User: The target is a Bacillota transposase IS110-like N-terminal domain-containing protein: MNYTQNQKISQITPSTLIVGIDVAKEKHVARFQDDRGLEFGKRLIFENRIHGFQTLLDWVNHIQKENHKDHVIFGMEPTGHYWLNLAYFLKAKGYDVVLVNPMHVKKSKELDDNSPTKNDIKDARVIAQLMKDGRYSVPNLLEGVYAELREGVKLRDQLIKQLMIIEGRIENVIQRFFPEFFDVFGDWKGKAAFHTLRMIFKS

The starting minibinder is: SAYEEIKEVFNDLLDAIDDIEETGINPRENLIAALQDSIERLLAIEDEIADSDDSDVQLLTEMSMVRFQNFLDWLQS

Computed backbone of the complex, before any changes:
């Protein structure tokens, strides 16, 4: 997607929860802000594993309920390949994920004179602030995976593509045999699409 | 390898989806069964790779189960 900076800024509203994530090999750090820069709670440190990702979402859901946020946007710095698994997980759950330029993160850290105990904690706050300024891009996750590929990871990438194909095929079966479902959603592939599907069929 | 095992699970699921699309017979029940089979096999793979140094295959396995479980939960609600 190609958005102008004004369009990126306007996607952040008073009902948006902004989650800046500093990614690393083993653990990530998240900070939670509104559109004004008000921080919600302390930073969250979570493992770069599925259990940690689930902890992040539990925390996000709690903050959303307490602060009446109906939109969540996650941002991270795409250095190395450690961000890809988190990004895939979040996209699979229907969340908006954006990337922040590493050079902007580095420059913004030099301007922040807080005395951090860890740089990764400070980086997550900087990432969230850059997202509010519209200084982000929307990833093409397949191209991001290919761009981060090292020689020898060919089968993993084939399987990631195949997983996306399977999901599309399942969605097509749903559309063909449960067409009334798509009449309820404008973009059921987007944010919270599967969550909304469950709410409707439960009622 | 674990990647080849995952590939087999995905190919079998695609075959089941093909059959559902071709026949239209019991599409909800047959998709549930195919997803359940896929998730069970991915759980077995997850156990096999629990001590692996390859965190990418571990996460691919877990992400696949999350995505399939979301569809399964919807179909069973």
């Amino acid at each position: 997607m190609n958005y102008t900076q004004n369009q990126k800024i306007s996607q952040i509203t008073p009902s948006t929860l902004i989650v800046g994530i500093d990614v690393a090999k083993e653990k990530h750090v998240a900070r939670f802000q509104d559109d004004r820069g008000l921080e919600f709670g302390k930073r969250l440190i979570f493992e770069n594993r599925i259990h940690g990702f689930q902890t992040l979402l539990d925390w996000v859901n709690h903050i959303q309920k307490e602060n009446h946020k109906d939109h969540v946007i996650f941002g991270m710095e795409p250095t190395g390949h450690y961000w890809l698994n988190l990004a895939y997980f979040l996209k699979a759950k229907g969340y908006d994920v954006v990337l922040v330029n590493p050079m902007h993160v580095k420059k913004s850290k030099e301007l922040d004179d807080n005395s951090p105990t860890k740089n990764d904690i400070k980086d997550a706050r900087v990432i969230a602030q850059l997202m509010k300024d519209g200084r982000y891009s929307v990833p093409n996750l397949l191209e991001g995976v290919y761009a981060e590929l090292r020689e020898g990871v060919k089968l993993r990438d084939q399987l990631i593509k195949q997983l996306m194909i399977i999901e599309g095929r399942i969605e097509n079966v749903i559309q063909r045999f449960f067409p009334e479902f798509f009449d309820v959603f404008g973009d059921w592939k987007g944010k919270a699409a599967f969550h909304t599907l469950r709410m409707i069929f439960k009622s | 390898s674990a990647y080849e095992e995952i590939k087999e699970v995905f190919n079998d699921l695609l075959d089941a989806i093909d059959d559902i699309e071709e026949t239209g017979i019991n599409p909800r029940e047959n998709l549930i069964a195919a997803l359940q089979d896929s998730i069970e096999r991915l759980l077995a793979i997850e156990d096999e790779i629990a001590d692996s140094d390859d965190s990418d295959v571990q996460l691919l396995t877990e992400m696949s189960m999350v995505r399939f479980q979301n569809f399964l939960d919807w179909l069973q609600s």

Expert: All structures and binding changes here come from computer predictions, not laboratory measurements.

User: What happens on swapping binder tyrosine 3 to aspartate and asparagine 11 to aspartate?

Expert: Tyr3 rests against target Leu155, Arg156 and Leu159, while Asn11 hydrogen-bonds to target Gln162. Computed binding holds steady, so the start remains the baseline. Asp3 keeps both leucine contacts and forms a salt bridge with Arg156, and Asp11 retains the hydrogen bond, so apparently little is lost.

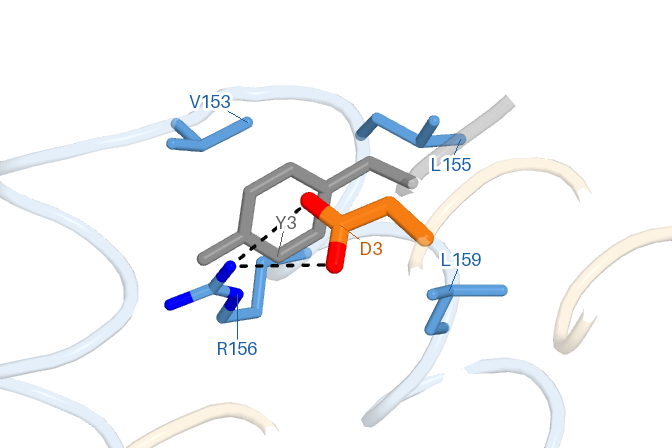
Tyrosine 3 to aspartate, with the old side chain gray, the new one orange, and target residues including Leu155, Arg156 and Leu159 blue. These views use one predicted model apiece and draw its polar contacts as dashes; the text counts only contacts that most of the models share.

User: What about leucine 14 to phenylalanine with phenylalanine 68 to lysine?

Expert: Leu14 touches target Gln162 and Ile166, and Phe68 covers target Leu163 and Ile166. This design scores below the baseline. It has no reliable pose, though a charged lysine would plausibly suit that hydrophobic patch poorly.

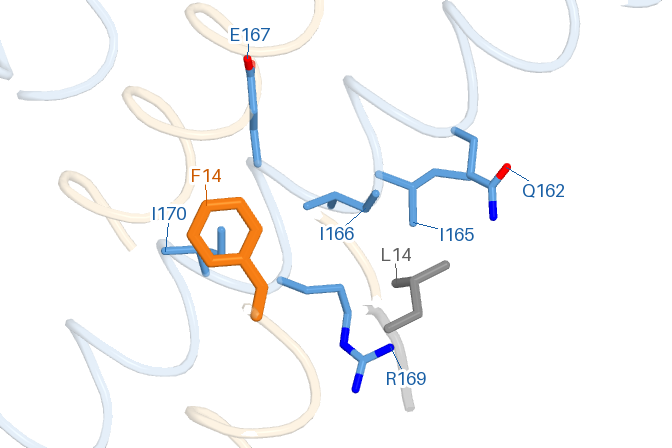
Leucine 14 to phenylalanine, overlaid on the earlier pose near target Gln162, Ile166 and Arg169.

User: And valine 66 to methionine?

Expert: Val66, in the binder's third helix, has no consistent target contact. Predicted binding is about the same. The pose shifts, but methionine finds no lasting partner either.

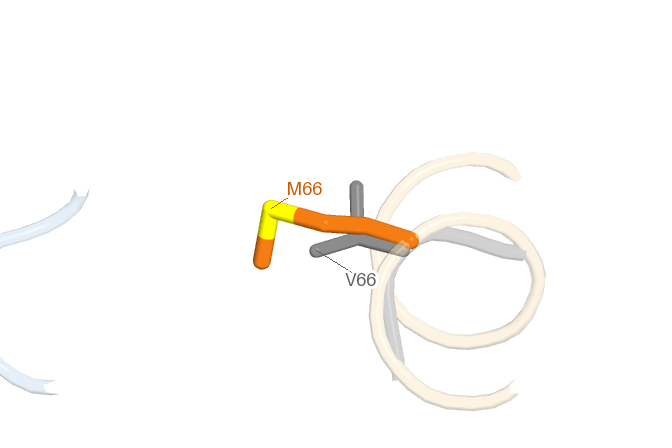
Valine 66 to methionine in the new pose, with no target residue close enough to draw.

User: How do leucine 14 to valine and serine 64 to tyrosine fare?

Expert: Leu14 lies against target Gln162 and Ile166, while Ser64 grazes target Leu163. Computed binding goes down, and the binder's placement is uncertain. Valine may reach too little of the surface, or tyrosine may crowd it.

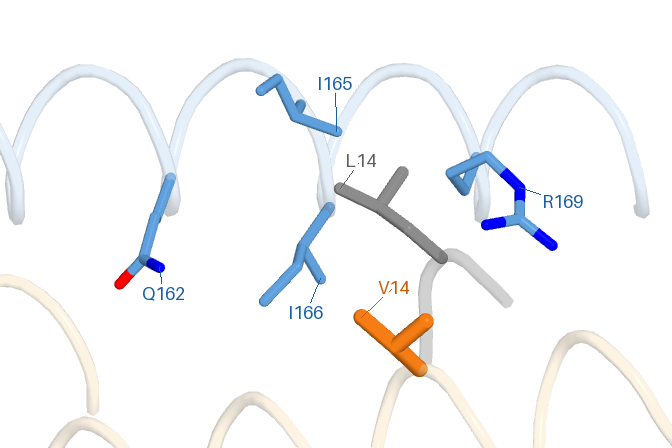
Leucine 14 to valine beside target Gln162, Ile165, Ile166 and Arg169.

User: What does tyrosine 3 to valine do?

Expert: The ring, in the first helix, contacts target Leu155, Arg156 and Leu159. The design scores level with the baseline. Valine keeps only Leu155, and binder Glu62 gains contact with target Asn85. The ring seems dispensable.

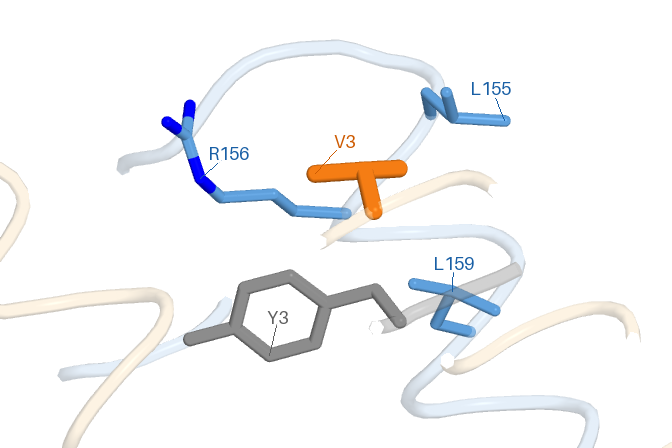
Tyrosine 3 to valine near target Leu155, Arg156 and Leu159.

User: How about methionine 65 to isoleucine with tryptophan 74 to leucine?

Expert: In the third helix, Met65 has no regular partner, while Trp74 touches target Ile174 and Phe181. The pair is predicted to strengthen binding and joins the baseline. Leu74 settles against target Phe181 and Phe185, and Ile65 still lacks a stable contact. Leucine may fit this aromatic patch more easily, although neither swap is tested alone.

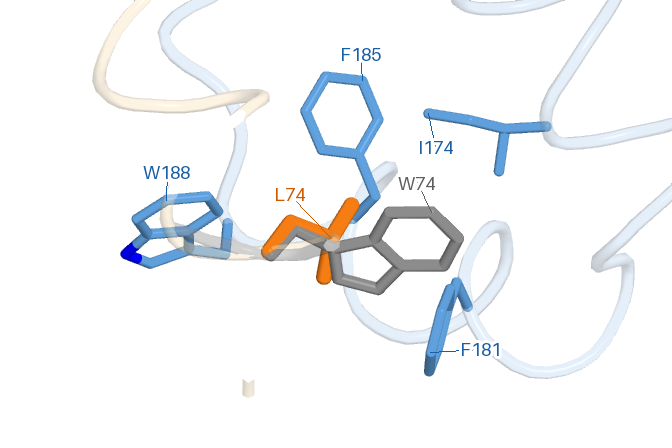
Tryptophan 74 to leucine in the new pose, with target Ile174, Phe181, Phe185 and Trp188.

User: What follows from leucine 14 to glutamate and arginine 67 to threonine?

Expert: Leu14 now touches target Ile166, and Arg67 forms a salt bridge with target Glu167. Computed binding goes up, and both swaps carry forward. Glu14 keeps the Ile166 contact, hydrogen-bonds to target Gln162 and pairs with target Arg169. Thr67 still touches Glu167, without the bridge. Glutamate probably suits this spot because its carbon stem can pack while its charged tip reaches polar neighbours.

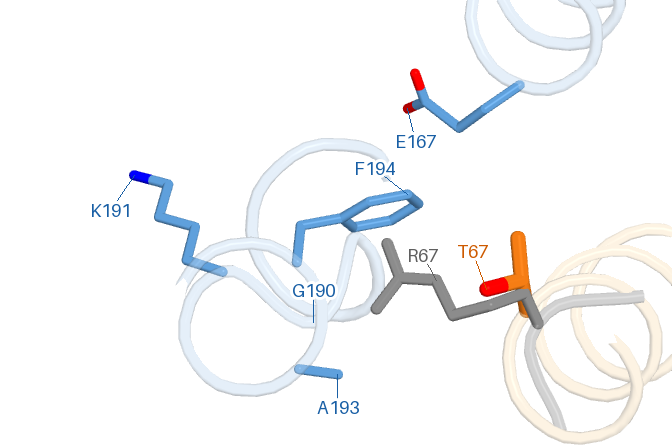
Arginine 67 to threonine near target Glu167, Lys191 and Phe194.

User: And isoleucine 17 to arginine with phenylalanine 71 to leucine?

Expert: Ile17 meets target Arg169 and Ile170, while Phe71 nestles among target Glu167, Ile170, Glu171, Ile174, Phe185 and Trp188. This is a far poorer predicted binder, with no dependable pose. Repulsion from Arg169 and loss of the ring's broad packing are both possible causes.

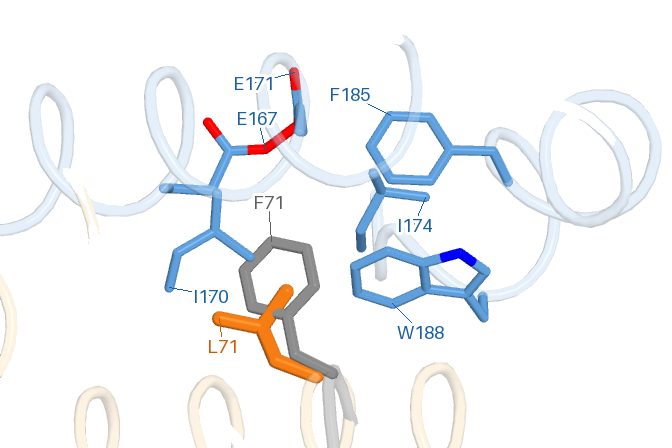
Phenylalanine 71 to leucine, overlaid on the earlier pose near target Ile170, Ile174 and Trp188.

User: What about phenylalanine 71 to glutamate alone?

Expert: Phe71 occupies that same site around target Ile170, Ile174 and Trp188. The swap is predicted to weaken binding. Glu71 keeps the Ile170 contact but sits close to target Glu167, so lost packing and neighbouring negative charges likely both hurt.

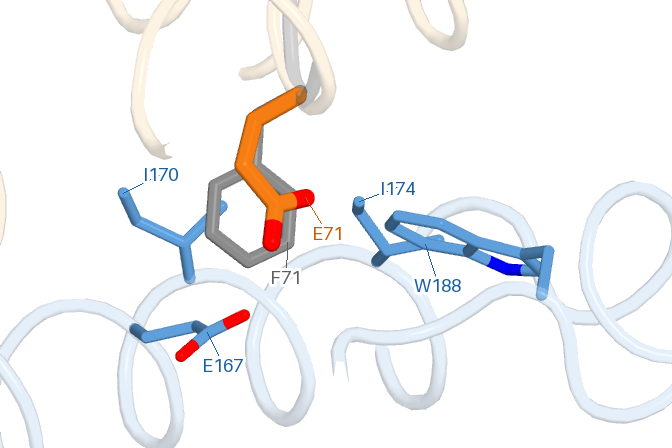
Phenylalanine 71 to glutamate in the new pose, with target Glu167, Ile170, Ile174 and Trp188.

User: Suppose the swaps are tyrosine 3 to aspartate, phenylalanine 10 to glutamine and aspartate 56 to glycine?

Expert: Tyr3 touches target Leu155, Arg156 and Leu159; Phe10 covers target Leu159, Gln162, Leu163 and Ile166; Asp56 pairs with Arg156. The design scores above the baseline and replaces it. Gln10 keeps most of the ring's contacts and hydrogen-bonds to the Leu159 backbone. Gly56 hardly reaches the target, but binder Asp3 and Asp54 now form salt bridges with Arg156. These polar links may together explain the gain.

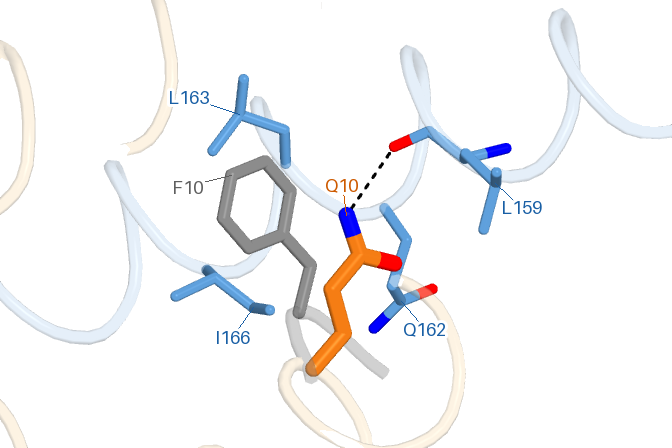
Phenylalanine 10 to glutamine beside target Leu159, Gln162, Leu163 and Ile166.

User: What comes of leucine 31 to tyrosine and valine 57 to glutamine?

Expert: Leu31, in the second helix, leans on target Ile170, and Val57 brushes target Arg156. Computed binding goes down sharply. Tyr31 touches target Val173 instead, while Gln57 stays marginal. The bulkier ring may fit poorly by Ile170, though the contacts hardly explain so large a drop.

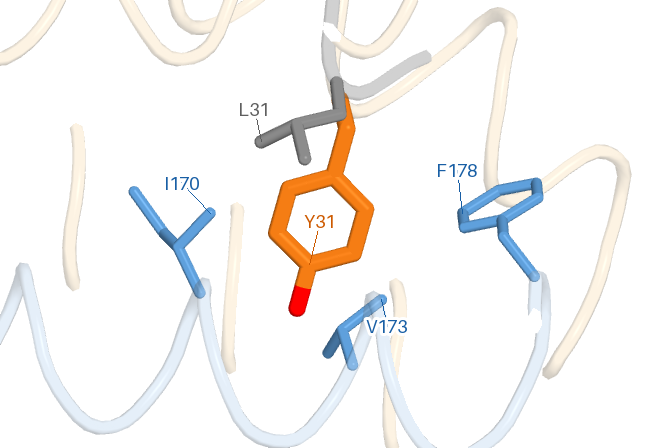
Leucine 31 to tyrosine near target Ile170, Val173 and Phe178.

User: And changing aspartate 3 back to tyrosine?

Expert: Asp3 pairs with target Arg156 and touches target Leu155 and Leu159. Predicted binding barely moves, so aspartate stays. Tyrosine contacts the same residues, with a hydrogen bond to Arg156. This suggests the earlier gain owes more to the swaps at 10 and 56.

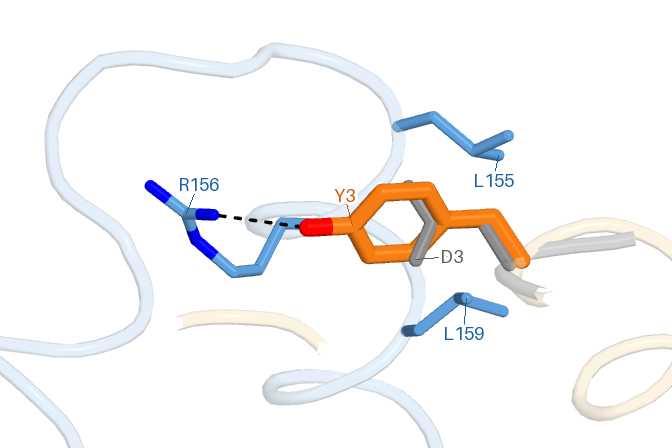
Aspartate 3 to tyrosine beside target Leu155, Arg156 and Leu159.

User: How about arginine 28 to alanine, phenylalanine 71 to tyrosine and leucine 74 to tryptophan?

Expert: Arg28 touches target Phe178 and pairs with target Glu180. Phe71 sits by target Ile170 and Ile174, and Leu74 by target Phe181, Phe185 and Trp188. The design scores far below the baseline and cannot be placed with confidence. Larger side chains at 71 and 74 may crowd the site, and alanine cannot form the salt bridge.

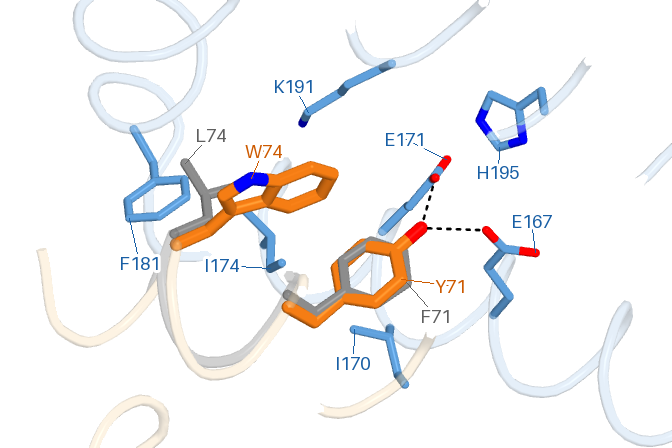
Phenylalanine 71 to tyrosine and leucine 74 to tryptophan near target Ile170, Ile174 and Phe181.

User: What about glutamate 14 to glutamine, valine 57 to alanine and leucine 74 to isoleucine?

Expert: Glu14 engages target Gln162, Ile166 and Arg169, Val57 skims target Arg156, and Leu74 meets target Phe181, Phe185 and Trp188. These swaps are predicted to weaken binding greatly. Gln14 trades the Arg169 salt bridge for a hydrogen bond, Ala57 remains peripheral, and Ile74 loses Phe185. Binder Asn70 also loses hydrogen bonds to the target. Both the missing charge and the altered packing could contribute.

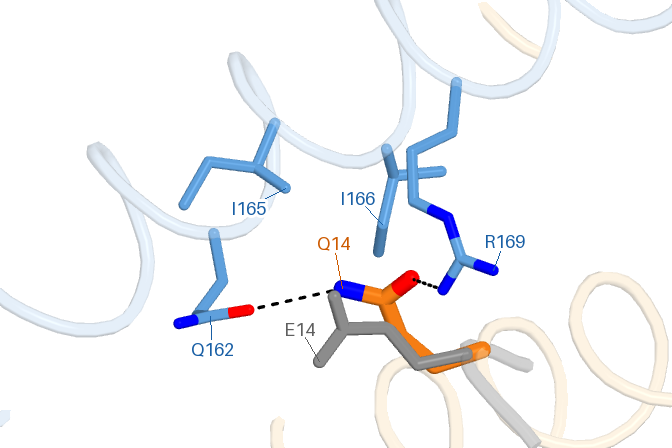
Glutamate 14 to glutamine beside target Gln162, Ile166 and Arg169.

User: And glutamine 10 to leucine, isoleucine 17 to valine and leucine 74 to tryptophan?

Expert: Gln10 hydrogen-bonds to the backbone of target Leu159, Ile17 touches target Arg169 and Ile170, and Leu74 lies on the aromatic patch. The result is a poorer predicted binder. Leu10 loses Leu159, Val17 loses Ile170, and Trp74 moves to target Phe182 and Phe194. Binder Glu14 also loses its salt bridge, suggesting a looser grip along the first helix.

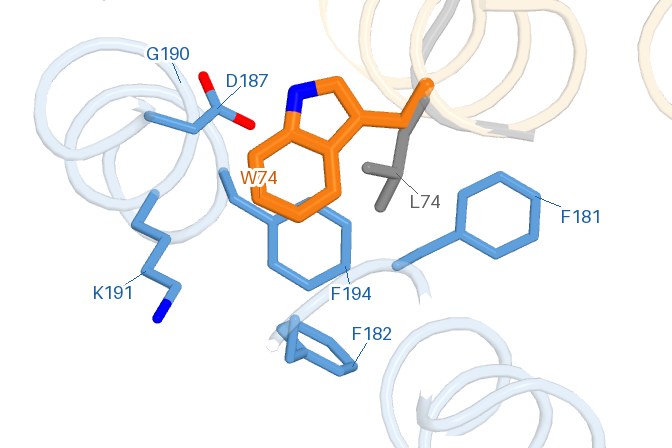
Leucine 74 to tryptophan in the new pose, with target Phe181, Phe182 and Phe194.

User: What does glutamate 62 to valine do?

Expert: Glu62, in the third helix, only grazes target Met199. Computed binding goes up, and the swap is kept. In a changed pose, Val62 rests on target Ile50 and Asn85. Binder Leu43 and Glu46 also reach Ile50, while contacts with target Tyr146 and Ile200 disappear. A small hydrophobic side chain probably suits Ile50 better than a charged one.

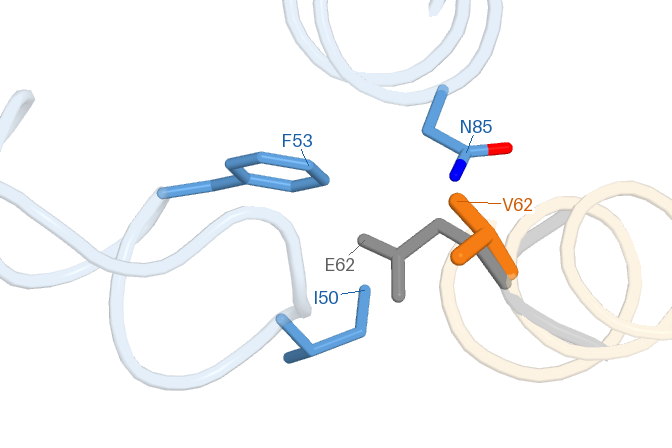
Glutamate 62 to valine in the new pose, with target Ile50, Phe53 and Asn85.

User: Which design is best overall?

Expert: The one carrying Val62, along with Asp3, Gln10, Glu14, Gly56, Ile65, Thr67 and Leu74. It scores far above the start, and its interface is confidently predicted.

Its sequence is: SADEEIKEVQNDLEDAIDDIEETGINPRENLIAALQDSIERLLAIEDEIADSDDSGVQLLTVMSIVTFQNFLDLLQS

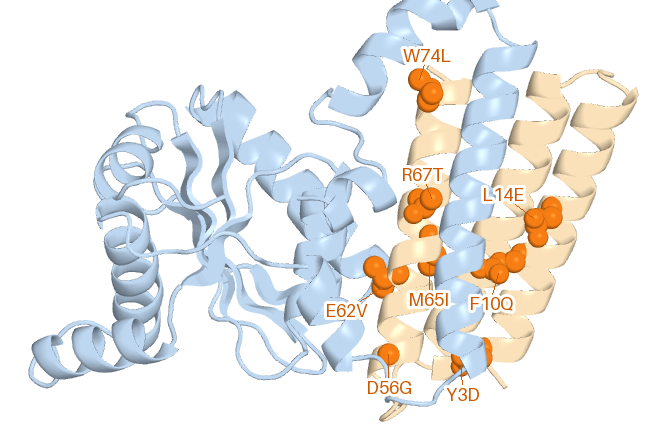
The final complex, with the target pale blue, the binder pale orange and side chains differing from the start as orange spheres.

User: So what does this target want from a binder?

Expert: The predictions favor hydrophobic cover along the target helix bearing Leu159, Leu163, Ile166, Ile170 and Ile174, supplied by binder residues including Ile6, Ile17, Leu31, Phe68 and Phe71. They also favor leucine at 74 near target Trp188 and a small hydrophobic residue at 62 against target Ile50.

Alongside that packing, they favor glutamine at 10 for the target backbone, glutamate at 14 for target Gln162 and Arg169, and acidic groups near target Arg156. Binder position 3 is tolerant.

Single swaps argue against glutamate at 62 or 71. Combined swaps, with less certainty, argue against positive charge at 17 or 68, tyrosine at 31 or 71, tryptophan at 74, and removing the charge at 14.